# Side-chain replacements in a minibinder against a DUF5615 domain-containing protein

Target, a bacterial DUF5615 domain-containing protein: MGRRRYLIDENTTPALGDQLRRRRPALEVVSVGDETAPPKGTCDPDILLWIETHGFTLVTRNRKSMPDHLHRHLGTGHHIPGILTVRPKAPLRGIVEDLLLIWELADANDYRDQIIHIPL

Starting binder: MTIEELVADYNRKMKIAKILFNIFDFLHKKAKKEGDKEGAEFFGGLARYVYVYYVIAYYRFRRKYAELKAAQ

All structures and effects on binding described here were predicted computationally, not measured in a laboratory.

## The second helix of the binder

Round 1 introduced V52W/R60H into the binder's second helix. V52 had rested against target L101, L105 and L120, while R60 had formed a salt bridge with target D110 and a hydrogen bond to the L105 backbone. The variant was predicted to bind far less tightly than the starting design and could not be placed reliably. Crowding by tryptophan or loss of the arginine's charge could each have been responsible.

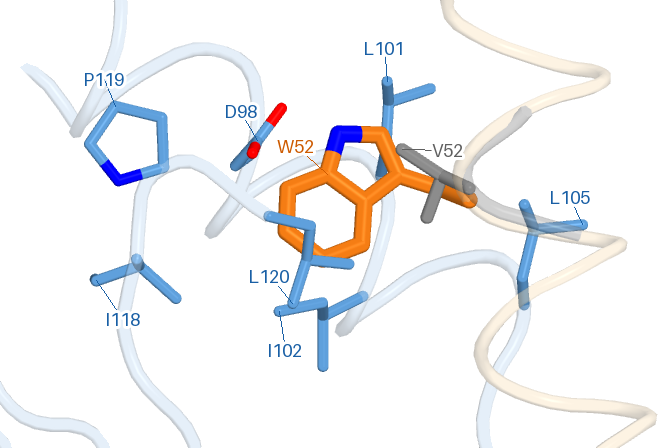
V52W overlaid on the earlier pose near target L101, L105 and L120, with the old side chain gray, the new one orange and target residues blue. In every panel, a dashed line is a polar contact in that particular model; a bond that most other predictions lack is treated as absent in the text.

Round 2 tested R48E/I56V. Binder R48 had paired with target D98 and hydrogen-bonded to the L120 backbone, and I56 had touched target L105, A106, D110 and Y111. Grafting the pair onto the starting design greatly loosened its modelled grip, leaving its position uncertain. Glutamate may have repelled D98, and valine may have left a gap, but their effects were not separated.

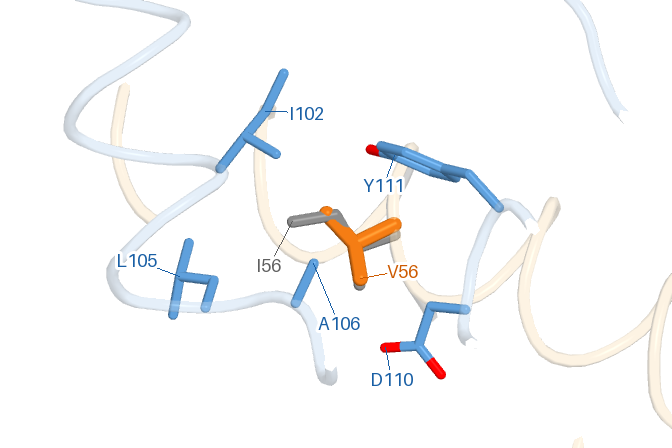
I56V beside target L105, A106, D110 and Y111.

Round 3 made V52L/Y53F, changing the valine among the target leucines and a tyrosine that only grazed target L105. So edited, the binder was expected to bind much less strongly. No dependable arrangement emerged. Because Y53 made so little contact, a poor fit of the larger leucine seemed the likelier cause, though it was not tested alone.

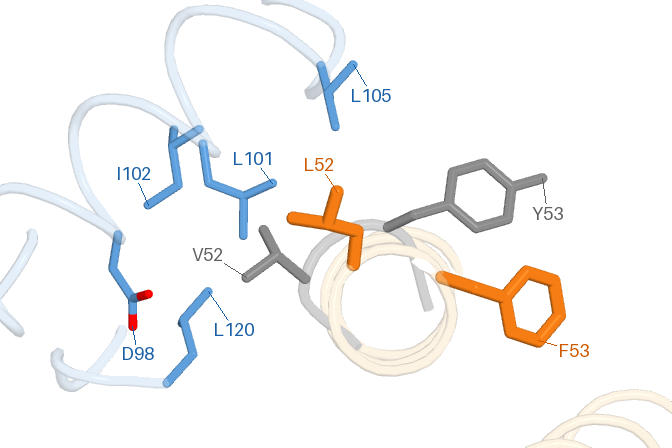
V52L/Y53F with target L101, L105 and L120.

In round 4, R60F replaced the arginine that linked target D110 and the L105 backbone. Relative to the starting design, it seemed to strongly disfavor complex formation, and the model settled on no clear pose. Phenylalanine can supply neither the salt bridge nor the hydrogen bond, which probably explained the loss.

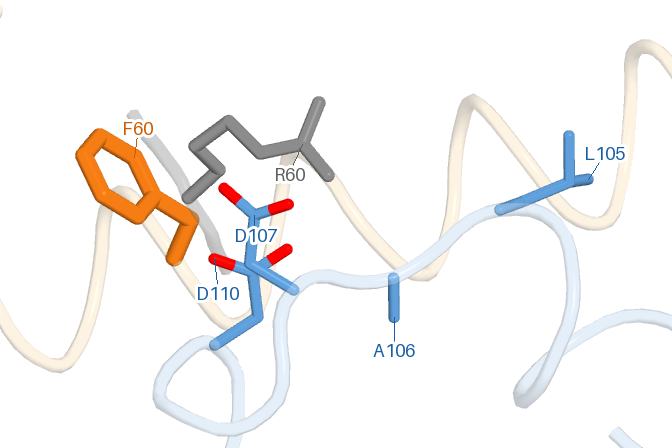
R60F near target L105, A106, D107 and D110.

Round 5 tested F61H at a second-helix position with no steady target contact. The binder bearing it outperformed the starting design in the prediction and became the current lead. H61 made no lasting contact either, and binder Y49 lost its contact with target L101, so the contacts did not explain the gain.

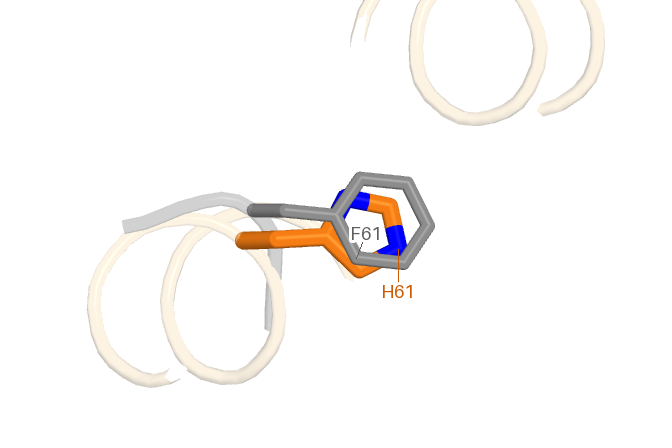
F61H, with no target residue near enough to be drawn.

## The target's aspartates and leucine patch

Round 6 added R48E/Y59Q to the F61H lead, in which R48 paired with target D98 and Y59 leaned on target I116. The prediction indicated severely impaired binding and gave no trustworthy placement. Charge reversal opposite D98 was again a plausible cause, although loss of the aromatic ring may also have mattered.

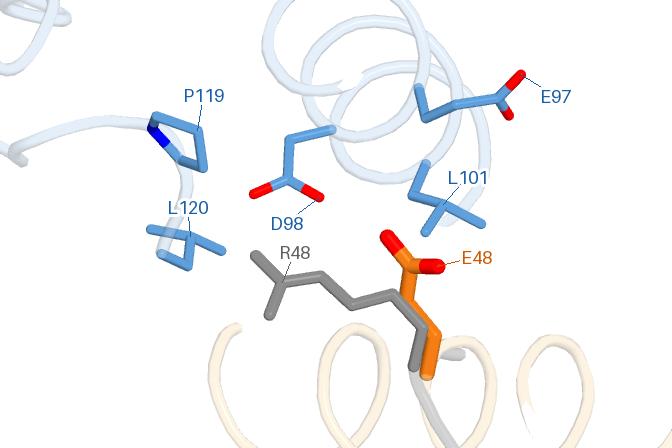
R48E overlaid on the earlier pose, near target E97, D98 and L120.

Round 7 applied R60V to the arginine bonded to target D110 and L105. Taken alone, this replacement was predicted to give far weaker binding than the current lead. V60 still touched D110 but made neither polar bond, and binder R63 shifted its packing from target N109 to R112. Simple contact with D110 was apparently insufficient.

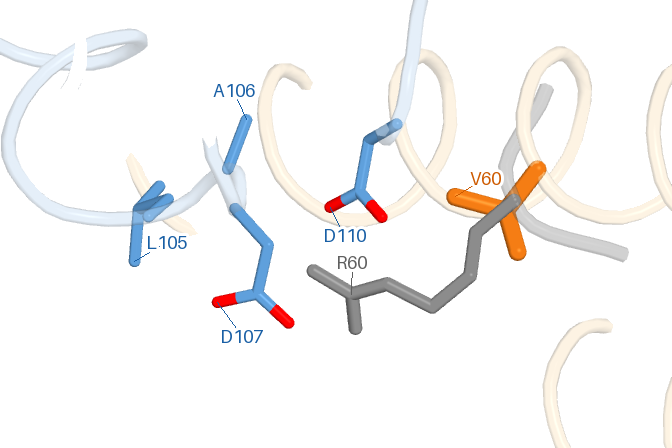
R60V with target L105, A106, D107 and D110.

Round 8 placed V52Y where valine had met target L101, L105 and L120. Grafting it onto the current lead sharply loosened the computed grip, and the complex had no well-defined geometry. Together with the tryptophan and leucine variants, this suggested that the leucine patch had room for only a small side chain.

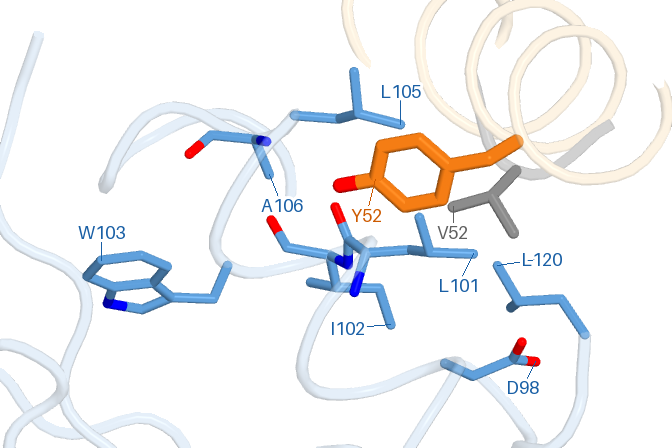
V52Y superimposed on the earlier pose, among target L101, I102, L105 and L120.

In round 9, R63A shortened an arginine that had lain against target N109, hydrogen-bonded to its backbone and formed a salt bridge with D110. The edited binder was expected to bind much less strongly. A63 only brushed target N109, D110, R112 and Q114. New backbone hydrogen bonds, from binder Y59 to target Q114 and binder R60 to target D110, apparently could not make up for the arginine's reach and charge.

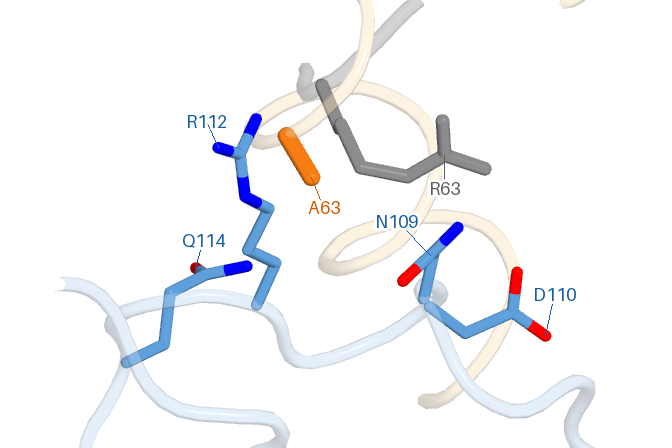
R63A beside target N109, D110, R112 and Q114.

Round 10 repeated R60F, now alongside H61, again replacing the partner of target D110 and L105. Relative to the current lead, it seemed to strongly disfavor the modelled complex. As before, no reliable pose resulted, consistent with a need for the arginine's polar bonds in either background.

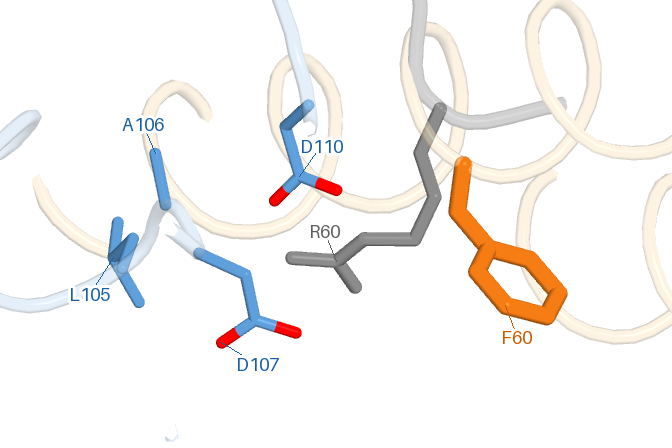
R60F overlaid on the earlier pose, near target L105 and D110.

## The surface around target Y111 and L120

Round 11 tested V55N at a binder valine that had rested on target L120. The binder bearing it outperformed the current lead in the prediction, and V55N/F61H was carried forward. N55 kept the L120 contact and added a hydrogen bond to target Y111. The amide probably helped by offering the tyrosine a polar partner, which valine could not do.

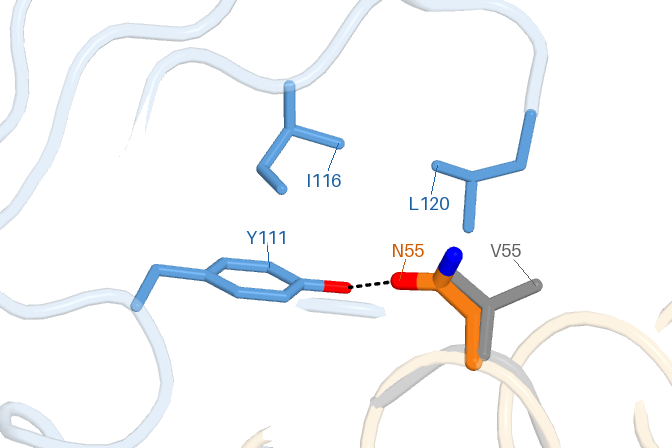
V55N with target Y111, I116 and L120.

Round 12 made N55M, exchanging the asparagine that contacted target Y111 and L120. According to the model, this probably impaired binding severely. The binder's placement became uncertain, perhaps because the longer, nonpolar methionine could not preserve the hydrogen bond.

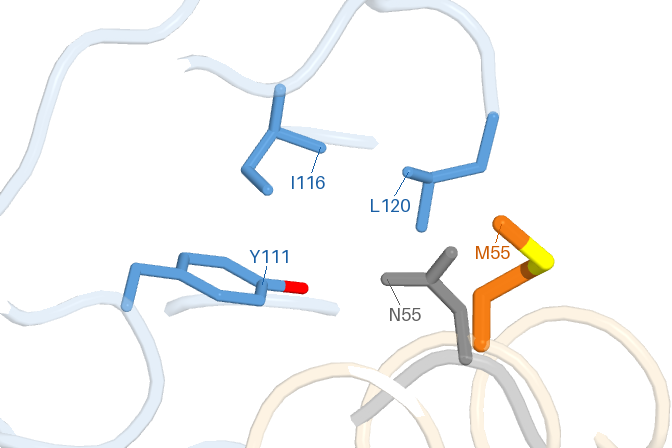
N55M with target Y111, I116 and L120.

In round 13, R48M replaced the arginine that held target D98 and the L120 backbone. On its own, it was predicted to make binding far less tight than in the current lead. M48 lay against target E97 and L101 and made neither of the arginine's bonds, suggesting that nonpolar packing was a poor substitute here.

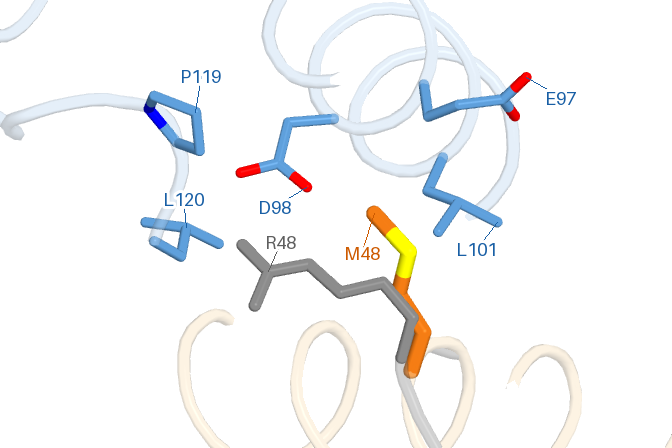
R48M near target E97, D98, L101 and L120.

Round 14 introduced Y54M/N55H. Binder Y54 had made no consistent target contact, whereas N55 had engaged target Y111 and L120. Grafting both onto the current lead improved its predicted grip, and both were retained. H55 preserved the Y111 hydrogen bond while nestling against target Y111, I116 and L120, and binder I56 also picked up contact with Y111. M54 found no steady partner. A ring able to both pack and hydrogen-bond was a plausible explanation, but neither replacement was tested alone.

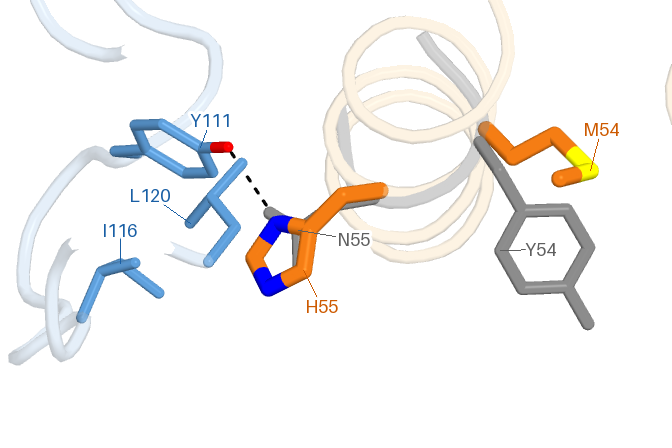
Y54M/N55H beside target Y111, I116 and L120.

## The binder arginines facing target D110 and D98

Round 15 applied R60L to the arginine bridging target D110 and the L105 backbone. With this replacement, the binder was expected to bind much less strongly than the current lead. L60 touched D110 without either polar bond, and binder Y59 lost contact with target Q114. As with valine, a hydrocarbon side chain appeared ill suited to this acidic site.

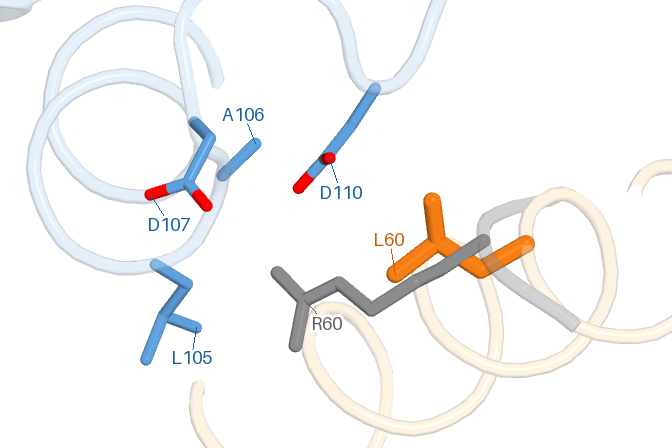
R60L near target L105, A106, D107 and D110.

Round 16 tested R48W at the arginine bonded to target D98 and L120. Relative to the current lead, it seemed to disfavor complex formation in the model, plainly but not drastically. W48 hydrogen-bonded to D98 and lay against D98 and L120. Its indole NH may have partly replaced the arginine's polar role, though without the charge.

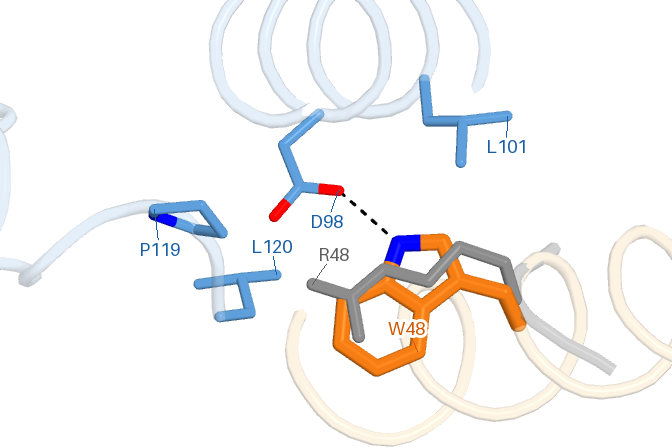
R48W with target D98, L101, P119 and L120.

## The interface as a whole

The best design came from round 14. It carried Y54M/V55H/F61H relative to the starting binder and was predicted to bind far better.

Final binder: MTIEELVADYNRKMKIAKILFNIFDFLHKKAKKEGDKEGAEFFGGLARYVYVYMHIAYYRHRRKYAELKAAQ

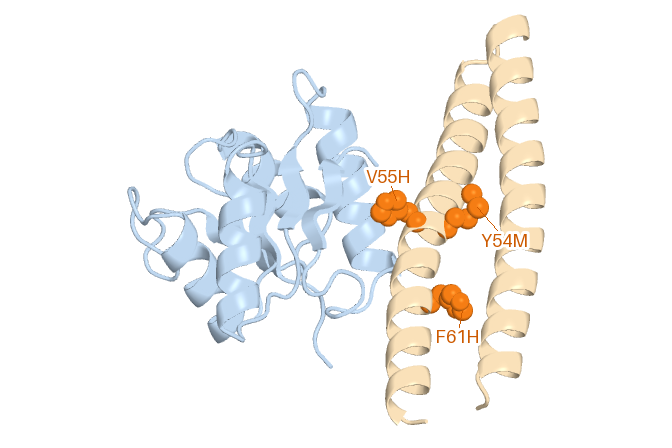
The whole final complex, with the target pale blue, the binder pale orange and the Y54M/V55H/F61H side chains as orange spheres.

The predictions favored a helix with a closely fitted nonpolar center and arginines on either side. At the center, binder V52 met target L101, L105 and L120, flanked by binder Y49 and Y51. Binder I56 and Y59 extended the packing toward target Y111 and I116, although neither was varied alone. On the flanks, binder R48 engaged target D98 and the L120 backbone, R60 engaged target D110 and the L105 backbone, and R63 held the target N109 backbone. Binder E41 also formed a salt bridge with target R93, whose importance was untested.

At binder position 55, the predictions favored a side chain able to hydrogen-bond to target Y111, either asparagine or, together with M54, histidine. They also favored H61, for no reason evident from its contacts. They argued against enlarging V52, placing methionine at position 55, or giving up the arginine at position 48, 60 or 63.